Side chain edits in a minibinder against phosphoribosyl-dephospho-CoA transferase

The target is phosphoribosyl-dephospho-CoA transferase from Klebsiella pneumoniae.

Target sequence: MSSTPRPHDLVWLNHASALEAIAEPWVAQQWRAALPVVVRRDVDDQARIPVGVRGMKREQRAAGWVQAHNIVRCVTPEMLVERERLLGSPFVSQPPVQAAIALTLHPWSWRWGVTGSTGYALATEIPVLHAASDLDLLIRAPQPLDREALREWLARVAQLPCRADTQVETPYGAFALNEWLRDGRALLKTSHGARLTATPWHREE

Starting binder sequence: SLRKVKIKTSDGDTVTKYLKNKPQIFKLPSGKFKVKLEIDKDNYLIITVFDKKGKILRRVKFNLDKKEQEFLFAVKVKGKKYIFTVTVTKLN

Predicted complex (target, then binder):
């Protein structure tokens, strides 16, 4: 329903100059409007959408901002885990893609998807995956989820052919699932910073 | 070492082969596909799927680093997708 981009969504811009406030000179050399940028968590006084630009090197990440009306296409992490897309992918033999396929074989009661290098490779067909790449997973959780079902998710994730990390997104931020289930609390990453919480579905005080 | 390779397709073909260092080429029971299986020097299973005329439809390779592994991929023929499920078991 929402057309508003959320953290980890990949978005394409109508023109290269729509990308604002980039400090890194390599962006002009390596990024083109045909390539997506990733929505990140941040806030400024101008109510722009915070985005990150991926460079050719792993350490090349550039923070920037876009106006919502300049976004012409959005691909969500959830869109990238359609089984037929995964099975036909040019990266099907890579462990993160086989891991994602394995997760589609169970009927999870929540929306989930892939982010990071796997999401970028699947969305762009650019070969950024390596055999040792981790799989970055995202669960969209607008309401609290059943702990037993989340433990089952982690148990299946532990058997995947690559290392995988799960983030859970609530209306108030995102947290590492394994940390919360293990400790009863987790660092909640919000647009205004991080806070330690036992109740990630509750508003901050 | 010897591997048991089981191939299932979404349209009902099933075949089991015992694979070592020599490649094997065979037709699936339905006659729609010919398959070549080989293991390279780096312990990757290479799977080549051909149509009945010998045209390569897809070639994939998977690292064999566990006792039991399952790999899935699709092969497209004339707009139809066939899902291949490949189970590999290392035999002692």
């Amino acid at each position: 329903m929402s057309s508003t981009p959320r953290p980890h969504d990949l978005v394409w811009l109508n023109h290269a100059s729509a990308l604002e406030a980039i400090a890194e000179p390599w962006v002009a050399q390596q990024w083109r409007a045909a390539l997506p940028v990733v929505v990140r968590r941040d806030v400024d006084d101008q109510a722009r959408i915070p985005v990150g630009v991926r460079g050719m090197k792993r350490e090349q990440r550039a923070a920037g901002w876009v106006q919502a009306h300049n976004i012409v296409r959005c691909v969500t992490p959830e869109m990238l885990v359609e089984r037929e897309r995964l099975l036909g992918s040019p990266f099907v033999s890579q462990p993160p893609v086989q891991a994602a396929i394995a997760l589609t074989l169970h009927p999870w009661s929540w929306r989930w998807g892939v982010t990071g290098s796997t999401g970028y490779a699947l969305a762009t067909e650019i070969p950024v995956l390596h055999a040792a790449s981790d799989l970055d997973l995202l669960i969209r959780a607008p309401q609290p989820l059943d702990r037993e079902a989340l433990r089952e998710w982690l148990a299946r994730v532990a058997q995947l052919p690559c290392r995988a990390d799960t983030q859970v997104e609530t209306p108030y931020g995102a947290f590492a699932l394994n940390e919360w289930l293990r400790d009863g609390r987790a660092l909640l990453k919000t647009s205004h910073g991080a806070r330690l919480t036992a109740t990630p579905w509750h508003r901050e005080e | 070492s010897l591997r048991k390779v089981k191939i299932k397709t979404s349209d009902g073909d099933t075949v089991t082969k015992y694979l070592k260092n020599k490649p094997q080429i065979f037709k699936l029971p339905s006659g729609k596909f010919k398959v070549k299986l080989e293991i390279d020097k780096d312990n990757y299973l290479i799977i080549t799927v051909f149509d009945k005329k010998g045209k390569i439809l897809r070639r994939v390779k998977f690292n064999l680093d566990k006792k039991e592994q399952e790999f899935l991929f699709a092969v497209k023929v004339k707009g139809k997708k066939y899902i291949f499920t490949v189970t590999v078991t290392k035999l002692n």

Every structure here, and every gain, loss or tie in binding, is a computed estimate rather than a measurement.

1. The V60Y variant's predicted grip on the target is looser than that of the starting design, which remains the current lead. On strand 6 of the binder, V60 only grazes target V92. Tyrosine packs against V92, but nearby binder R58 loses its hydrogen bonds to the backbone of target L87 and S89, along with its packing against G88. The large ring seems to gain its contact at the expense of more valuable ones.

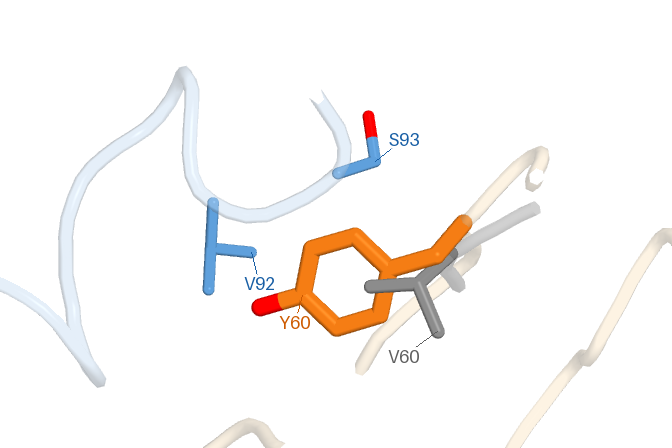
V60Y beside target V92 and S93, with the old side chain in gray, the new one in orange and target residues in blue. Here and below, any dashes link polar atoms that lie close in one sampled model; the text counts only contacts that most of the models share.

2. For R58Q, predicted binding is far lower than for the current lead. From strand 6, the arginine hydrogen bonds to the backbone of target L87 and S89 and lies against G88 and V92, where a helix gives way to a loop. Glutamine makes no lasting contact. Exposed backbone carbonyls are good partners for arginine's long, positively charged side chain, and the shorter, neutral amide probably cannot engage them as well.

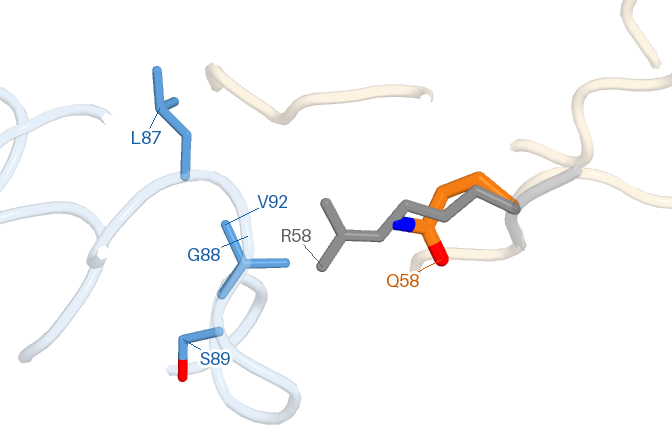
R58Q with target L87, G88, S89 and V92.

3. The edit is L72I. Predicted outcome: loss of affinity. Binder L72, on strand 7, rests against target I101 and hydrogen bonds through its backbone to target Q98. Isoleucine keeps these contacts and adds packing with target L87, while binder K81 gains a hydrogen bond to the backbone of target E84. The contacts do not explain the loss, a reminder that a busier interface need not be a better one.

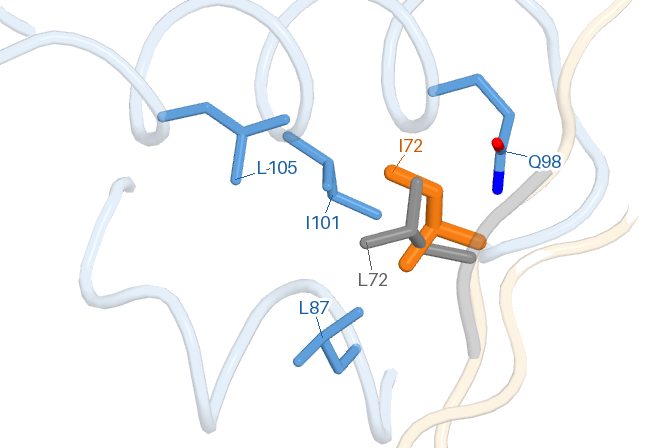
L72I with target L87, Q98, I101 and L105.

4. The F71H variant's modelled grip is far looser than the current lead's. Either ring at this strand 7 position only brushes target Q98. Elsewhere, binder L72 picks up packing with target L87, and binder K81 loses its salt bridge to target E84. Phenylalanine may help hold the strand in shape in a way that the smaller, more polar histidine cannot.

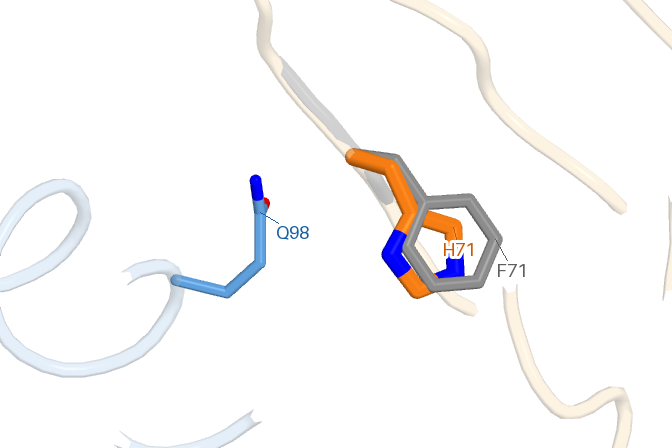
F71H with target Q98.

5. For F73W+A74W+I83L, computed binding is lower. On strand 7, W73 meets target V92 as phenylalanine does, while W74 keeps the backbone hydrogen bond with target L87 and spreads its packing from L87 to E84 and G88. On strand 8, L83 preserves the contact with target L87. No lost contact accounts for the result. The bulky tryptophans may be hard to accommodate, but no single edit can be blamed.

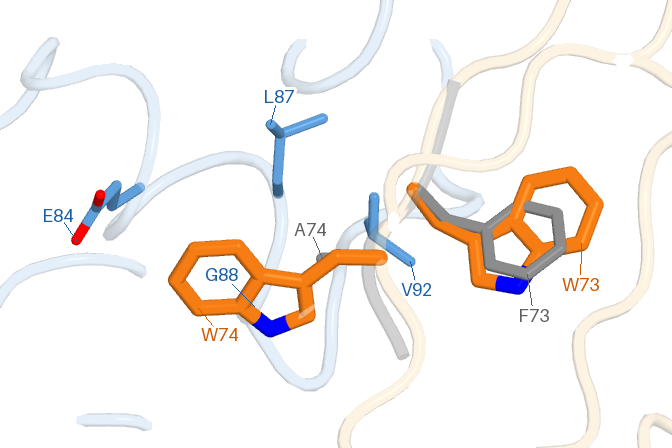
A74W and F73W with target E84, L87, G88 and V92.

6. The edits are R58L+K61S+F71Q. Predicted outcome: a large loss of affinity. The binder cannot be placed reliably on the target, so its new contacts cannot be read. In the current lead, K61 on strand 6 only skims target S93, and F71 skims target Q98. Leucine cannot supply the side chain hydrogen bonds of R58, which is one plausible cause, though design 4 shows that position 71 is also sensitive.

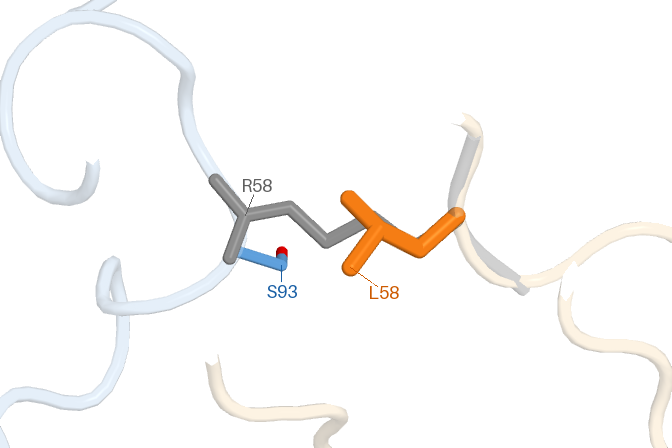
R58L near target S93, with the old binder laid onto the new pose.

7. The K61A variant's predicted grip is far looser than the current lead's. Lysine and alanine alike make only glancing contact with target S93, and binder K81 gains a hydrogen bond to the backbone of target E84. These contacts leave the drop unexplained. Alanine is a relatively poor strand former, so an effect on strand 6 itself is possible, as is an effect of the missing charge.

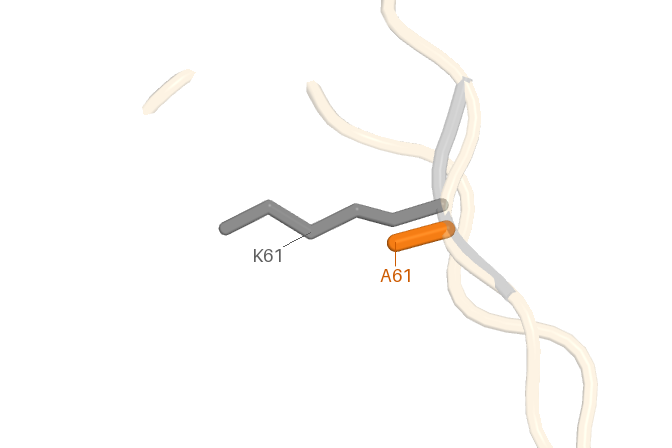
K61A on the binder, with no target residue close enough to be drawn.

8. For V60G, predicted binding is about steady, and the edit is not kept. A faint touch on target V92 becomes a faint touch on S93, and binder F62 stops packing against target Q98. Read alongside design 1, this suggests that the side chain at position 60 contributes little, although a large one can get in the way.

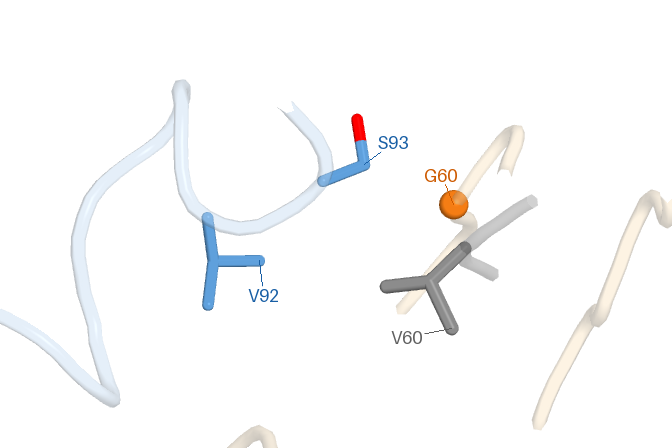
V60G with target V92 and S93.

9. The edits are V60I+F62H+F71Y. Predicted outcome: a large loss of affinity. Binder F62, on strand 6, lies against target S93 and Q98. Histidine stays on S93 and adds a hydrogen bond to its backbone, but gives up Q98. Binder I60 and Y71 remain at the fringe of the interface. The smaller, more polar ring at 62 is a reasonable suspect, although this design does not separate it from the other edits.

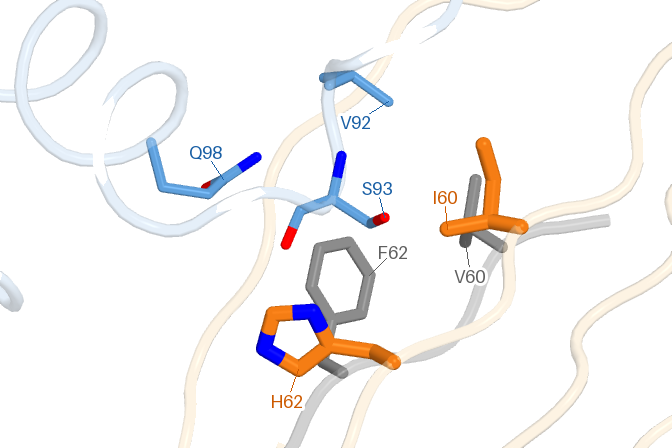
F62H and V60I with target V92, S93 and Q98.

10. The K78D+K81T+I83V variant's computed grip is tighter than before, and it becomes the current lead. On strand 8, T81 replaces lysine's packing and salt bridge with a hydrogen bond to the same target residue, E84, and the smaller V83 still reaches target L87. Position 78, in a binder loop, has no persistent contact before or after, and binder F62 loses its packing with target Q98. Threonine and valine both suit strands, but the contacts do not reveal which edit brings the gain.

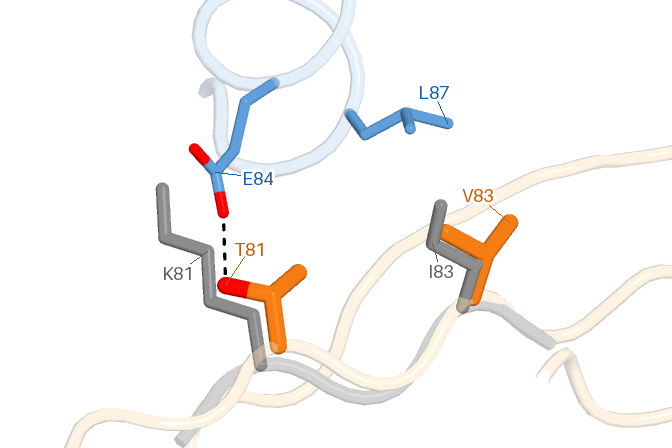
K81T and I83V with target E84 and L87.

11. For K61L+F73L+V83L, modelled binding is far lower than for the current lead. Position 61 keeps the backbone hydrogen bond to target S93 that it makes in that lead, and L83 still meets target L87. However, L73 only grazes target L87 and V92, whereas phenylalanine packs against V92, and binder T81 loses its hydrogen bond to target E84. These losses may outweigh the new packing of binder V60 against target V92 and S93.

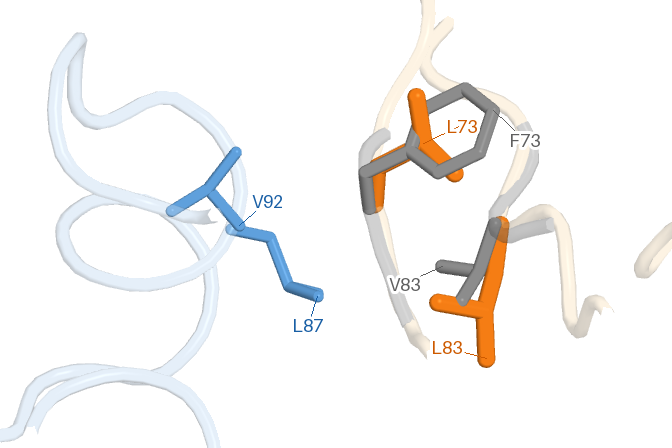
F73L and V83L with target L87 and V92.

12. The edit is A74G. Predicted outcome: a slight gain of affinity, so G74 joins the current lead. Removing the methyl group ends this residue's packing against target L87, but the hydrogen bond between their backbones remains. That bond appears to be what matters here, and glycine may let strand 7 settle a little more comfortably against the target helix.

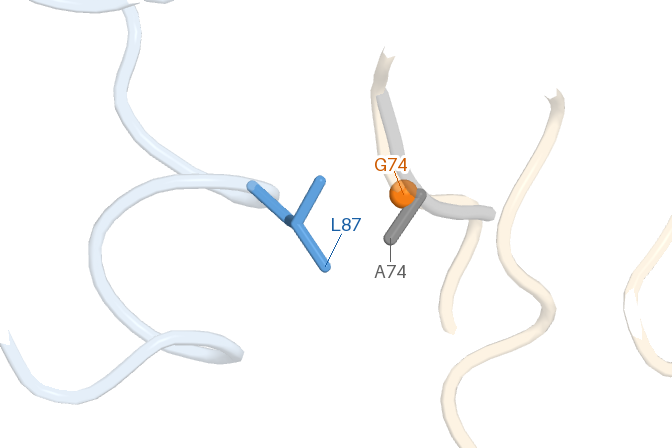
A74G with target L87.

13. The R58L variant's predicted grip is looser than the current lead's. In that lead, arginine hydrogen bonds to the backbone of target L87, G88 and S89 and rests against G88. Leucine holds no stable contact with the target. Together with design 2, this suggests that neither a hydrophobic side chain nor a shorter polar one replaces arginine's reach and hydrogen bond donors.

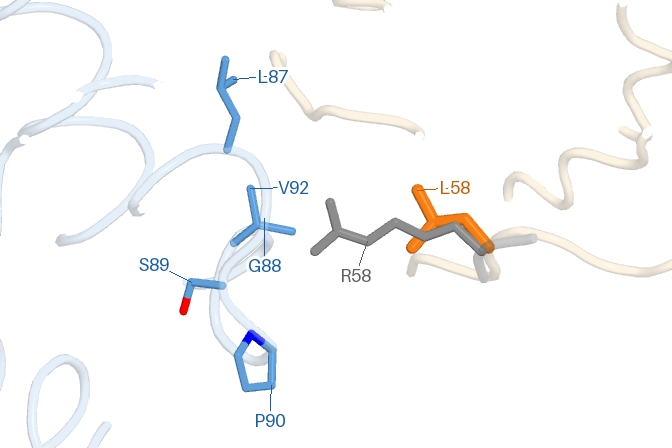
R58L with target L87, G88, S89, P90 and V92.

14. For L72E, computed binding is essentially steady, and the current lead stands. Glutamate retains the backbone hydrogen bond to target Q98 and the packing with I101, and it adds a salt bridge to target R83. A surface charge pair often yields little, because both partners must shed water to form it, and that may be the case here.

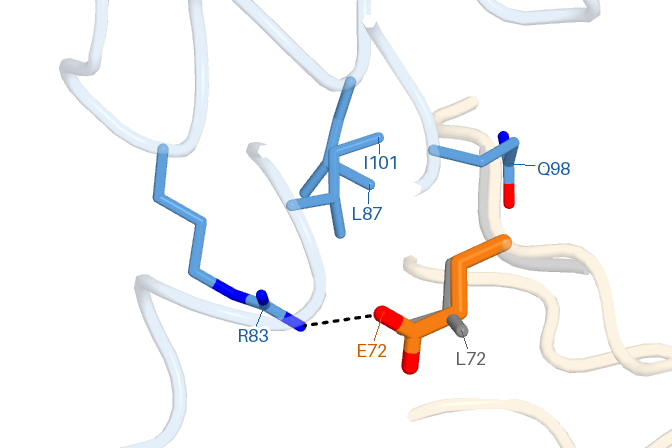
L72E with target R83, L87, Q98 and I101.

15. The edit is L72Y. Predicted outcome: a slight gain of affinity, and Y72 is carried into the current lead. The backbone hydrogen bond to target Q98 persists, while the ring extends the packing from target I101 to A102 and L105. These residues form a hydrophobic patch on a helix. Covering more of it seems more useful than reaching target L87 or R83, as isoleucine and glutamate do.

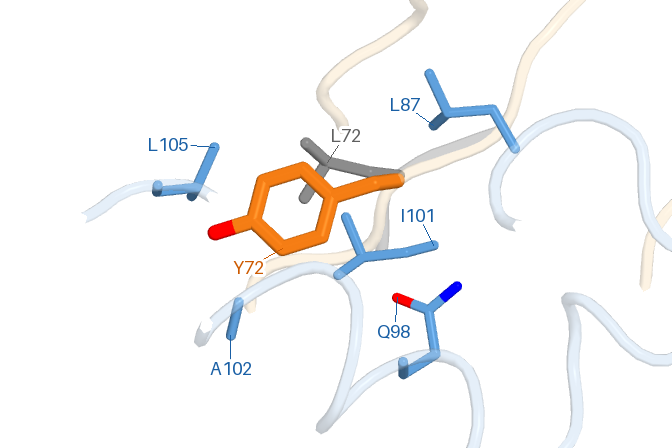
L72Y with target L87, Q98, I101, A102 and L105.

16. The T81H variant's modelled grip is neither appreciably tighter nor looser than before, so threonine stays. In the current lead, T81 packs against target E84, and histidine does the same, while binder K61 loses its backbone hydrogen bond to target S93. Position 81 appears to accept polar side chains of quite different sizes.

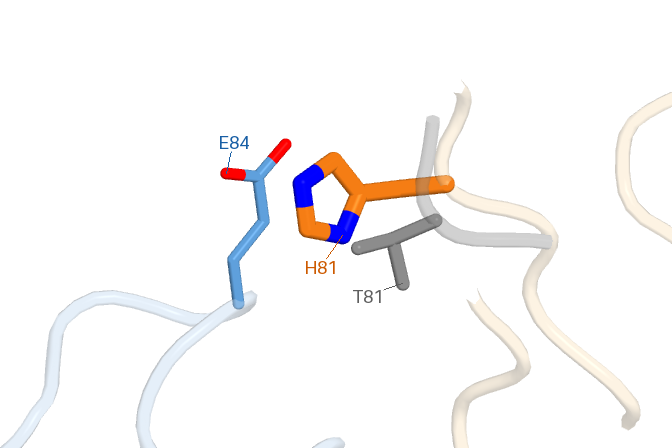
T81H with target E84.

17. For F71Y, predicted binding is slightly lower. Tyrosine packs against target Q98, which phenylalanine only brushes, so the contacts offer no reason for the dip. The penalty is much milder than that of histidine in design 4, though the leads differ. Both results fit a preference for a large, nonpolar ring at this position.

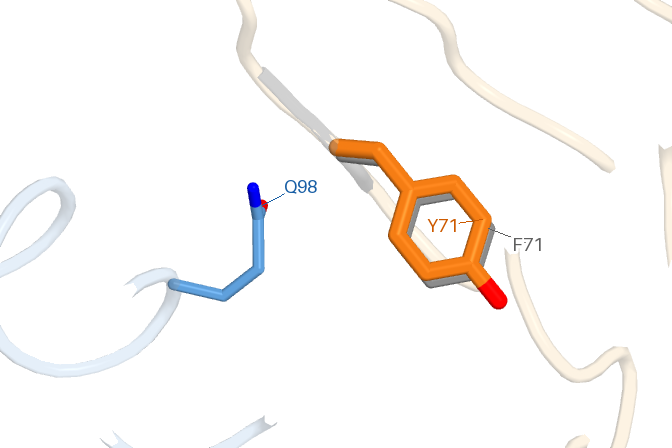
F71Y with target Q98.

18. The edit is K66E. Predicted outcome: no real change in affinity, and it is not adopted. From a binder loop, lysine just reaches target P161, whereas glutamate has no lasting contact. Binder T81 regains its hydrogen bond to target E84. That a charge reversal matters so little suggests that position 66 lies outside the working interface.

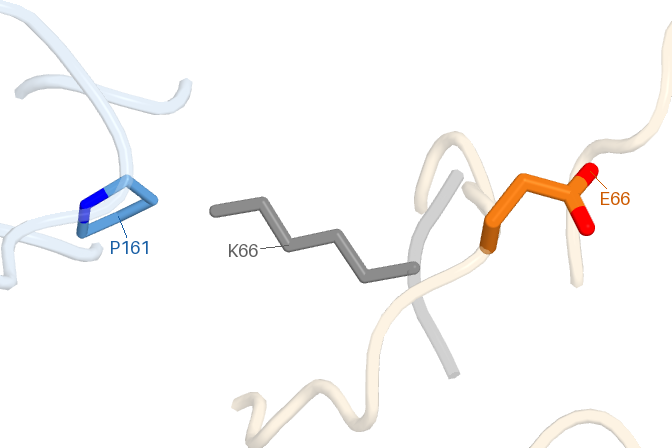
K66E with target P161.

19. The G74I variant's predicted grip is far looser than the current lead's. Isoleucine packs against target L87 and G88, but the backbone hydrogen bond with L87 disappears. Binder R58, F73 and T81 also lose their packing with target G88, V92 and E84, respectively. A new hydrogen bond from binder K66 to the backbone of target P161 does not compensate, nor do packing and a salt bridge between binder K76 and target E84. A side chain branched so near the backbone probably wedges strand 7 away from the helix.

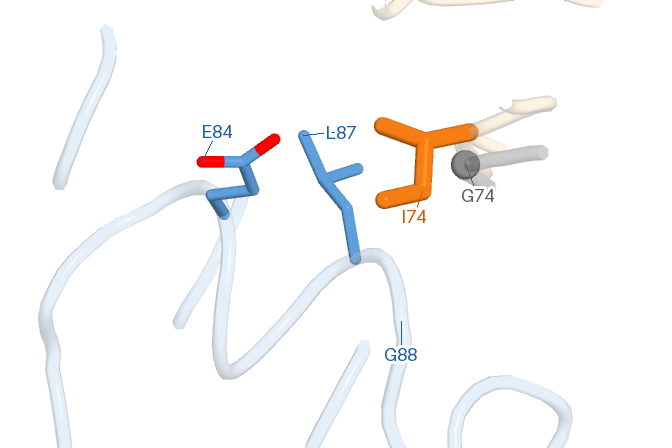
G74I with target E84, L87 and G88.

The best design overall is design 15, which carries L72Y+A74G+K78D+K81T+I83V. It is predicted to bind far better than the starting design, and its interface is modelled with confidence.

Final binder sequence: SLRKVKIKTSDGDTVTKYLKNKPQIFKLPSGKFKVKLEIDKDNYLIITVFDKKGKILRRVKFNLDKKEQEFYFGVKVDGKTYVFTVTVTKLN

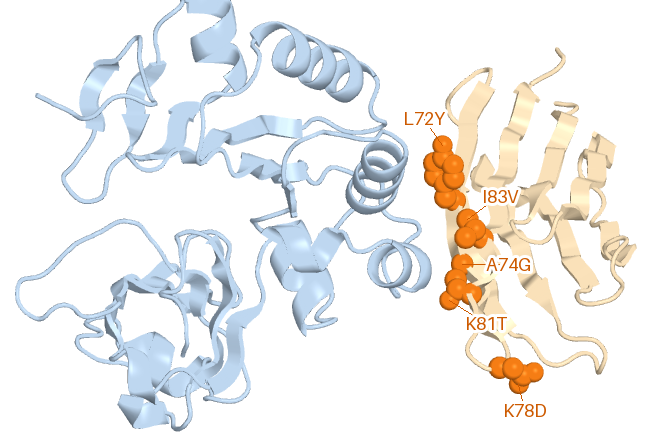
The whole final complex, with the target in pale blue, the binder in pale orange and the side chains that differ from the start as orange spheres.

The predictions favor a binder that lays strands 6 to 8 against the target's helices and the loop holding S89, V92 and S93, with hydrogen bonds that largely involve backbone atoms. On strand 6, they favor arginine at 58 to engage the target backbone around L87 to S89. On strand 7, they favor glycine at 74, narrowly over alanine, to pair with the backbone of target L87, and tyrosine at 72, narrowly over leucine, to cover target I101, A102 and L105.

Binder F62 covers target S93 and Q98, and F73 covers V92. Both rings look worth keeping, although they are replaced only alongside other edits. On strand 8, the predictions favor a polar residue such as threonine at 81 beside target E84 and a compact valine at 83 against target L87, a pair whose benefit is seen only together with binder D78. They also favor retaining binder K61 and F71, which matter more than their modest contacts suggest.

The predictions argue against glutamine or leucine at 58, a large ring at 60, and isoleucine at 72 or 74. On this surface, extra bulk is expected to help only where it meets a suitable patch and leaves the hydrogen bonds to the target backbone intact.